The starting design is a 66-residue helical minibinder, and its target is an EthD domain-containing protein from Sinimarinibacterium flocculans.

Target sequence: MLIFAKRRQDLSYDDFVAGYESSHVGLVDALTRSGLHKEMRAYCRNYLRHGHALSAPGRHVDFDLVVEAEFACAEDFALTMRNIAGDDEALDRVNADFDRLLDRSSLRYVVVDERDGGPLAASR

Starting binder: SEMEKRVEKITKFYATPVVGFPNTPAGREVIALLLEALRQNLIAAGAEEQTEAIVQEVYEEAERQN

Computed backbone of the complex, before any changes:
Amino acid sequence: MLIFAKRRQDLSYDDFVAGYESSHVGLVDALTRSGLHKEMRAYCRNYLRHGHALSAPGRHVDFDLVVEAEFACAEDFALTMRNIAGDDEALDRVNADFDRLLDRSSLRYVVVDERDGGPLAASR
Amino acid sequence: SEMEKRVEKITKFYATPVVGFPNTPAGREVIALLLEALRQNLIAAGAEEQTEAIVQEVYEEAERQN
Repeated sequence: MLIFAKRRQDLSYDDFVAGYESSHVGLVDALTRSGLHKEMRAYCRNYLRHGHALSAPGRHVDFDLVVEAEFACAEDFALTMRNIAGDDEALDRVNADFDRLLDRSSLRYVVVDERDGGPLAASR
Repeated sequence: SEMEKRVEKITKFYATPVVGFPNTPAGREVIALLLEALRQNLIAAGAEEQTEAIVQEVYEEAERQN
């Protein structure tokens, strides 16, 4: 699935990227090792570079982050949510990351049909 | 109370993805799984009497996003 999010208004882009990578990615890794977070087939963070020459002002995607989080099935995602909410420390840490880093009301979740490979990817 | 604080944390945690998924056939399948997991976490937290009201409110918020 893809997760689209805006950063908090009081965070600079650089502080957001550093905070998400150092705190939230580290937490996901720790929870995966403990077994609370189900293993993902892919976990990618795509930080949108609004100031880049190819990102024209006024013609943009109104998000700061697109996360690819691929579970083996939807049940693994639901079980991850259940496991985290059943552990007070894990729940507090995930909520704190979301409250500190993200505009929660901006989050959009999209189930996607991924097509990997094609004319350019045969050697990956 | 401690239980009310825990219920609030659980509900916020689940409301984010439940509201964030689209009301499509695939999104509704995931929402149904999330709402069942929410129900089970609320019961385990001791909020059995409040569980169905909370699950319904989260579902209604998701409906308002469509």

The binder's first helix sets F13, Y14 and P17 against a largely hydrophobic surface around target M81, with R6, K9 and K12 forming salt bridges nearby. Binder G20 and F21 meet the target strand at Y109, and the second helix lies along the target from A74 to A85.

Every structure and outcome here is a model's prediction, and none is a binding measurement. Each mutant is built on, and compared with, the best design so far, called the baseline. Substitutions always refer to the binder.

What happens with K12V in the first helix?

Result: The mutant badly underperforms in silico. K12 forms a salt bridge with target D99 and rests against target R104 despite their like charges. With valine, the model cannot place the binder reliably. A short, uncharged side chain probably suits this charged patch poorly.

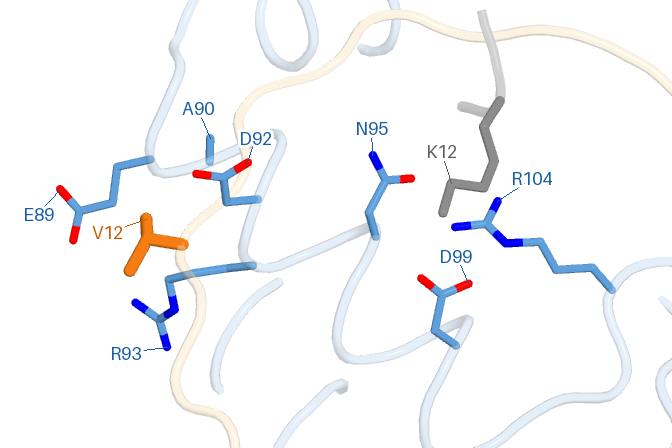
K12V overlaid on the earlier design's pose near target D99 and R104, with the old side chain gray, the new one orange and target residues blue. These views use one predicted model apiece and draw its polar contacts as dashes; the text goes by what most predictions agree on, which may be fewer bonds.

How does I10V, one methyl group smaller, compare?

Result: It is expected to hurt. I10 sits against target A85, whereas valine only grazes target A85 and L91, and binder K9 stops packing on target D92. The larger side chain may fill this space better.

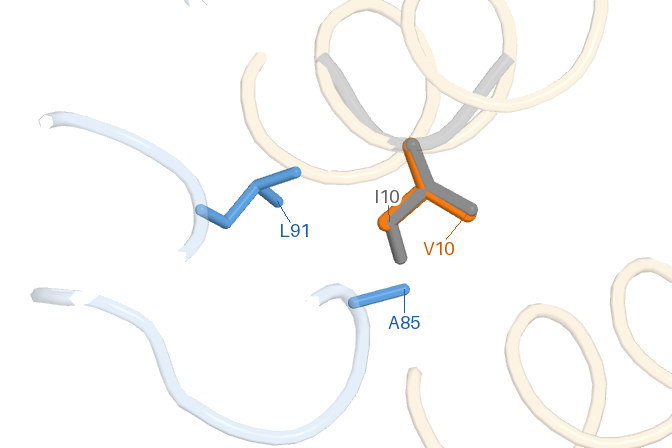
I10V beside target A85 and L91.

What does K9Y do at the neighboring position?

Result: Predicted performance is essentially unchanged. Tyrosine gives up the salt bridge with target D92 but keeps the packing on target L91 and D92 and the backbone hydrogen bond to target N95. That charge pair appears dispensable. With no gain, the baseline stays.

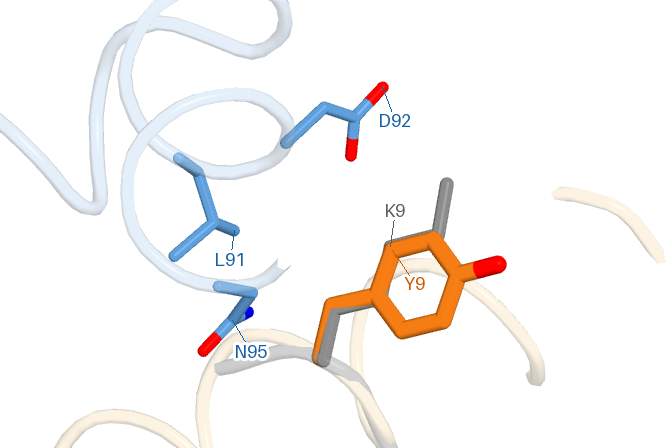
K9Y with target L91, D92 and N95.

How do I10V, F13W and P17S fare together?

Result: The combination underperforms in silico. W13 keeps phenylalanine's contacts with target M81, I84, A85, L91 and V94, reaches target F98 and hydrogen-bonds to the backbone of target M81. V10 still meets target A85, but S17 only brushes target M81 and Y109, where proline packed. Since I10V is unfavorable alone, the effects of the other two remain unclear.

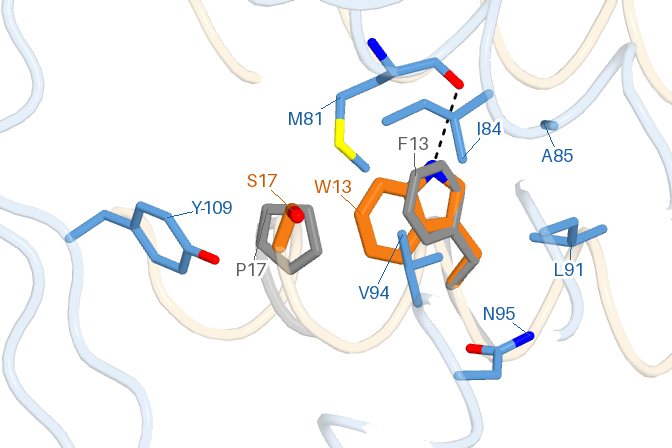
F13W and P17S among target M81, I84, A85, L91, V94 and Y109.

What follows from N41I in the second helix?

Result: This substitution is expected to hurt. N41 hydrogen-bonds to the backbone of target R82 and lies against target R82 and A85. Isoleucine retains only the packing on R82. Its side chain cannot donate a hydrogen bond, a likely reason for the decline.

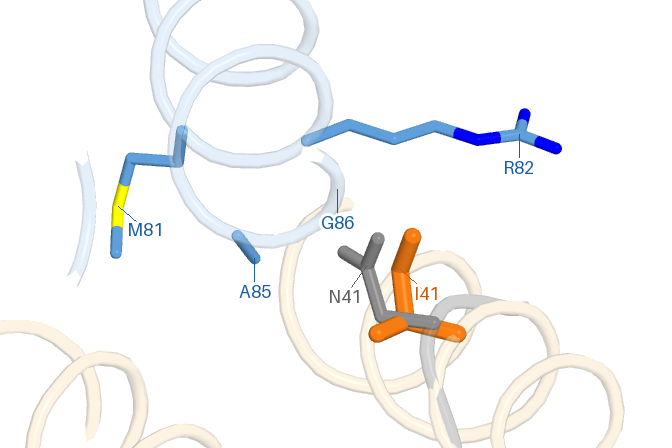
N41I next to target M81, R82, A85 and G86.

What about R6K, exchanging one positive residue for another?

Result: The mutant outperforms the starting design in silico and becomes the baseline. Both arginine and lysine form a salt bridge with target D88, so the contacts do not explain the gain.

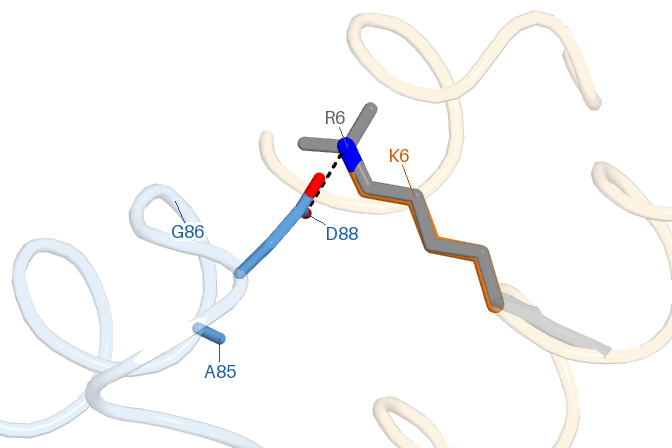
R6K near target A85, G86 and D88.

What is the effect of combining F21Y, A26E and L33F?

Result: Together they are expected to hurt severely. In the baseline, loop residue F21 and nearby A26 both touch target V111. Y21 keeps target F77 and Y109 but loses V111, while E26 has no lasting target contact. F33 meets target A74 and E75 as leucine did. Added polarity beside V111 may be the problem, though no substitution is isolated.

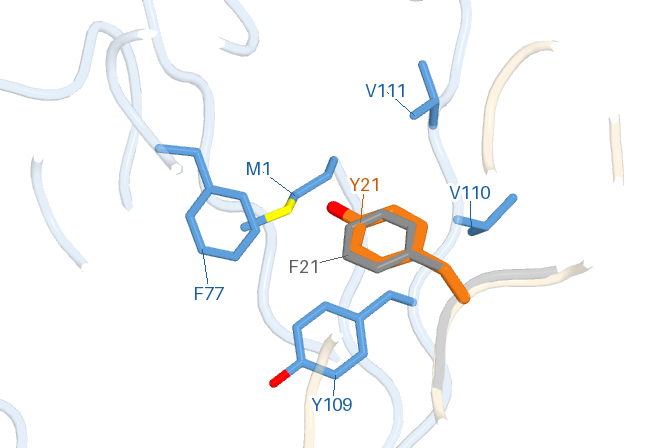
F21Y with target M1, F77, Y109, V110 and V111.

How does G20V behave at the end of the first helix?

Result: It underperforms in silico. G20 makes a backbone-to-backbone hydrogen bond with target Y109, a residue that valine scarcely reaches. A branched side chain plausibly keeps the backbones apart, and new contacts elsewhere, with target R104 and A78, do not compensate.

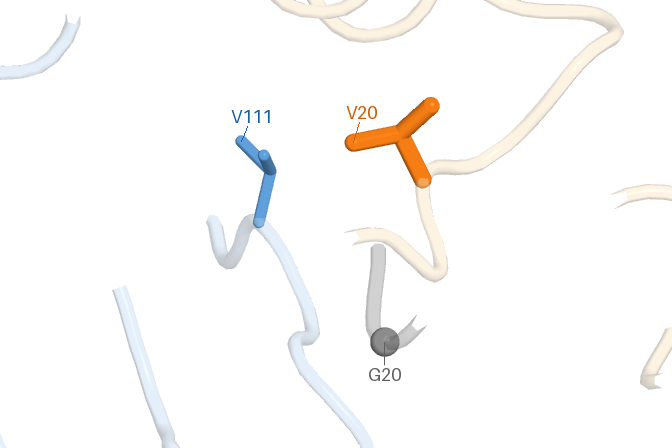
G20V near target V111, with the old binder overlaid on the new pose.

What does P17I do within the first helix?

Result: The prediction is about level with the baseline, which is retained. Isoleucine keeps proline's contacts with target M81 and Y109 and adds target F77. Elsewhere, binder F13 gains target F98, but binder I10 loses target A85 and binder T16 loses target L107. These shifts may offset one another.

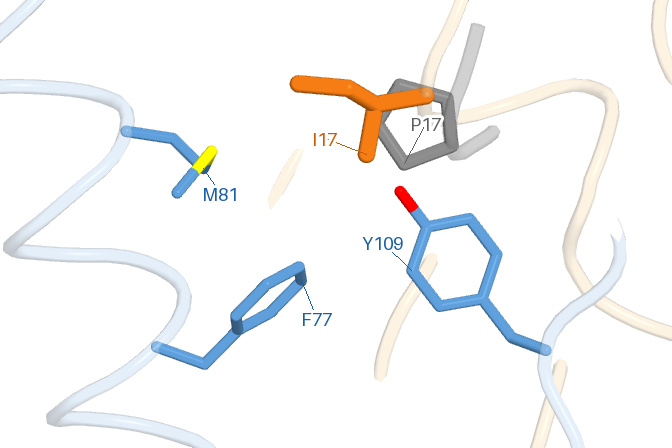
P17I against target F77, M81 and Y109.

What if P17I is joined by K12E and A45L?

Result: The mutant roughly matches the baseline in silico and is not kept. E12 swaps lysine's partners, forming a salt bridge with target R104 while sitting near the like charge of target D99. I17 again reaches target F77, and position 45 stays off the interface. Considered alongside K12V, this suggests that position 12 can use either charge, given a partner within reach.

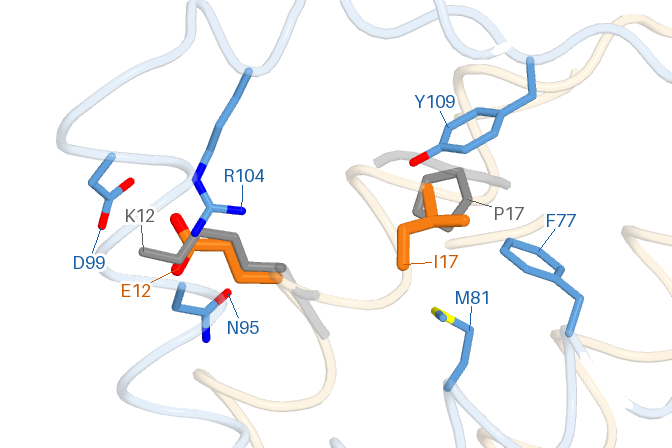
P17I and K12E with target F77, M81, N95, D99, R104 and Y109.

How do I10V, F21L and L33Y perform as a set?

Result: They underperform by a wide margin in silico. L21 keeps target Y109 but loses target F77 and V111. V10 slips off target A85, and Y33 moves from target A74 and E75 to A78. Binder Q40 and N41 also lose their hydrogen bonds to target R82. Both helices seem less well seated, but the blame cannot be divided.

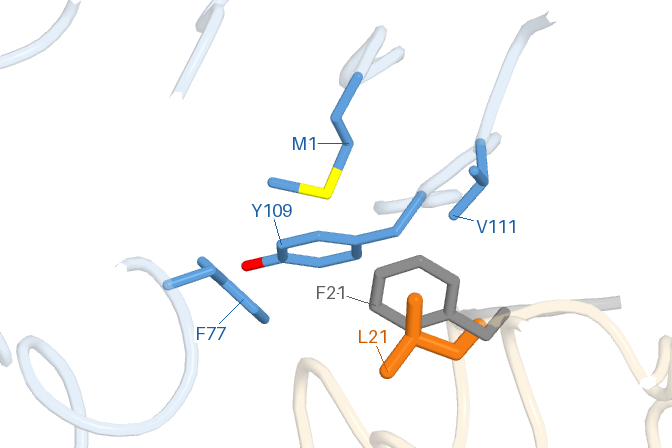
F21L beside target M1, F77, Y109 and V111.

What comes of I43K in the second helix?

Result: No appreciable change is expected, and the baseline stands. Neither isoleucine nor lysine holds a contact with the target here, which fits the indifference.

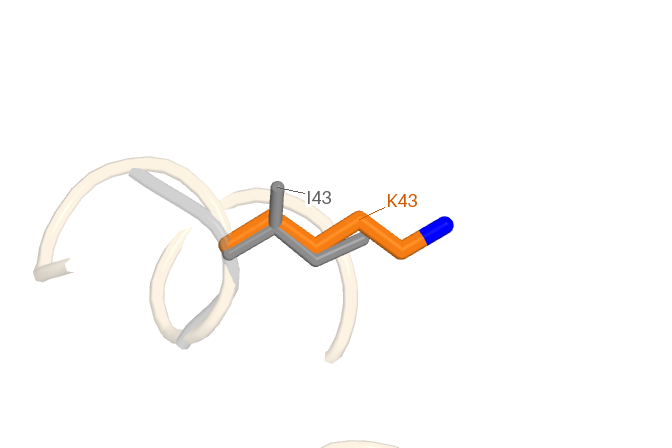
I43K, with no target residue close enough to draw.

Where do F21L, G27L and A37R lead?

Result: A large setback is expected. L27 reaches target V111, where glycine had no stable contact. R37 turns alanine's light touch on target A78 and R82 into firm packing and adds a salt bridge with target E75. However, L21 again loses target F77 and V111, and binder V30 also leaves F77. Poorer coverage of that ring is a possible cause.

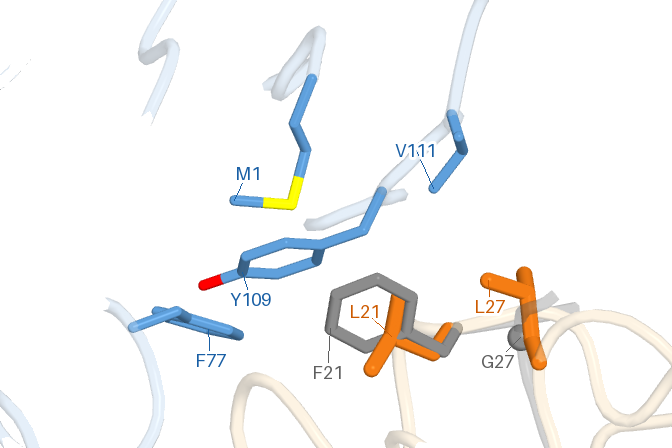
F21L and G27L near target M1, F77, Y109 and V111.

How does the combination of Y14L, P17I and I31K compare?

Result: It is expected to help, and all three substitutions enter the baseline. L14 gives up tyrosine's hydrogen bond to the backbone of target R82 but packs on target A85 as well as M81. I17 adds target F77, while position 31 remains clear of the target. P17I alone was neutral, so the gain presumably involves Y14L, I31K or an interplay among them. Leucine's fit to this nonpolar surface is one candidate.

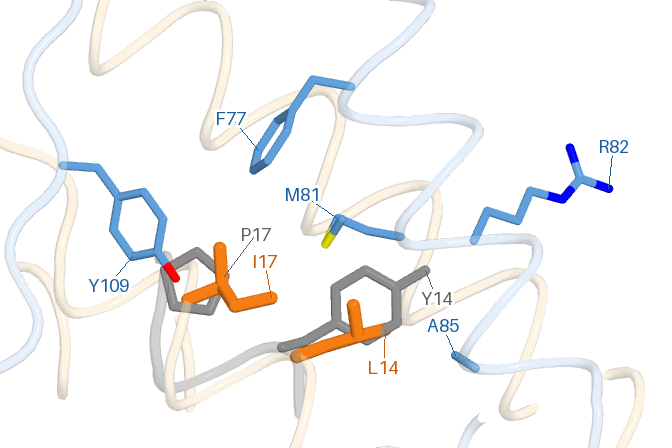
P17I and Y14L against target F77, M81, R82, A85 and Y109.

What happens when T16F, F21M and N41D are introduced?

Result: In silico, the mutant underperforms sharply. F16 loses threonine's hydrogen bond to target R104 and its contact with target F98, lying instead on target R104 and S105. D41 loses asparagine's hydrogen bonds to the backbone of target R82 and G86, as expected of a carboxylate facing carbonyls. M21 preserves the contacts with target M1, F77 and Y109. The lost hydrogen bonds are plausible causes, though none is tested separately here.

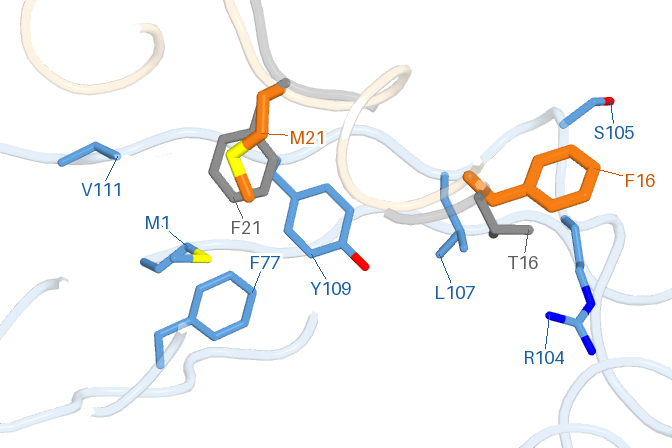
F21M and T16F with target M1, F77, R104, S105, L107, Y109 and V111.

What do N23D in the loop and Y59H and Q65N in the third helix do?

Result: The modelled outcome is much the same, so they are left out. None of the original residues holds a target contact, and afterward only N65 comes near, skimming target R108.

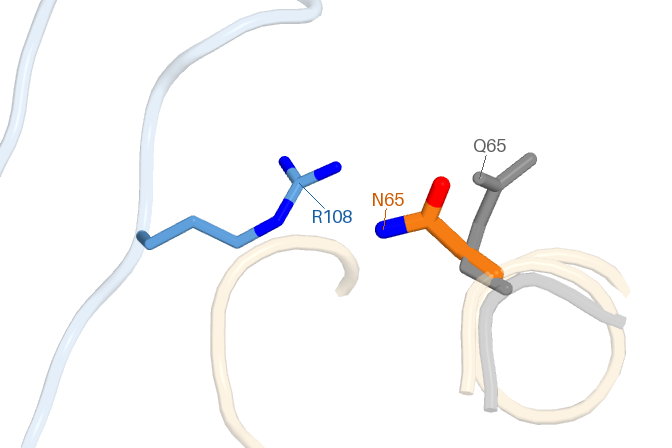
Q65N near target R108.

The best design overall carries R6K, Y14L, P17I and I31K. It far outperforms the starting design in silico, with a confidently predicted interface.

Final binder: SEMEKKVEKITKFLATIVVGFPNTPAGREVKALLLEALRQNLIAAGAEEQTEAIVQEVYEEAERQN

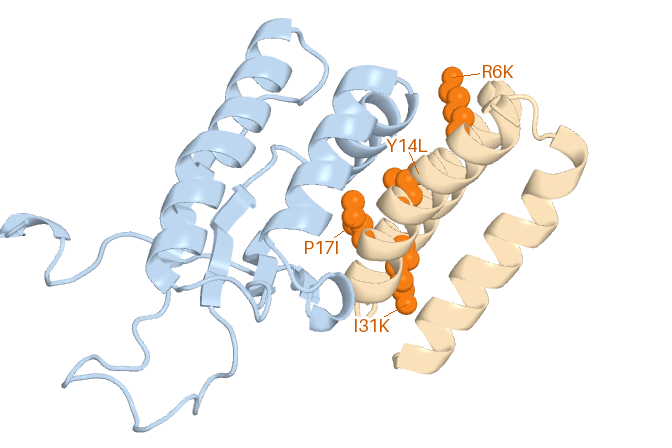
The final complex, with the target pale blue, the binder pale orange and side chains that differ from the start as orange spheres.

For this target, the predictions favor a hydrophobic center: binder F13, L14 and I17 around target M81, with isoleucine rather than valine at position 10, and binder V30, L33 and L34 along the target helix bearing F77. Phenylalanine is the safest choice at position 21, since every mutant replacing it fares far worse, although all carry other substitutions too.

Around that center, they favor glycine at position 20 for the backbone bond to target Y109, asparagine at 41 as a donor to the target backbone near R82 and, more tentatively, threonine at 16 for target R104. Lysine is preferred to arginine at position 6, opposite target D88, and position 12 appears to want a charged side chain that can reach target D99 or R104. Position 9 tolerates tyrosine, and binder positions 23, 43, 45, 59 and 65 seem permissive. The modelled results argue against valine at 12 or 20, removing the donor at 41, and adding peripheral contacts at the expense of packing on target F77.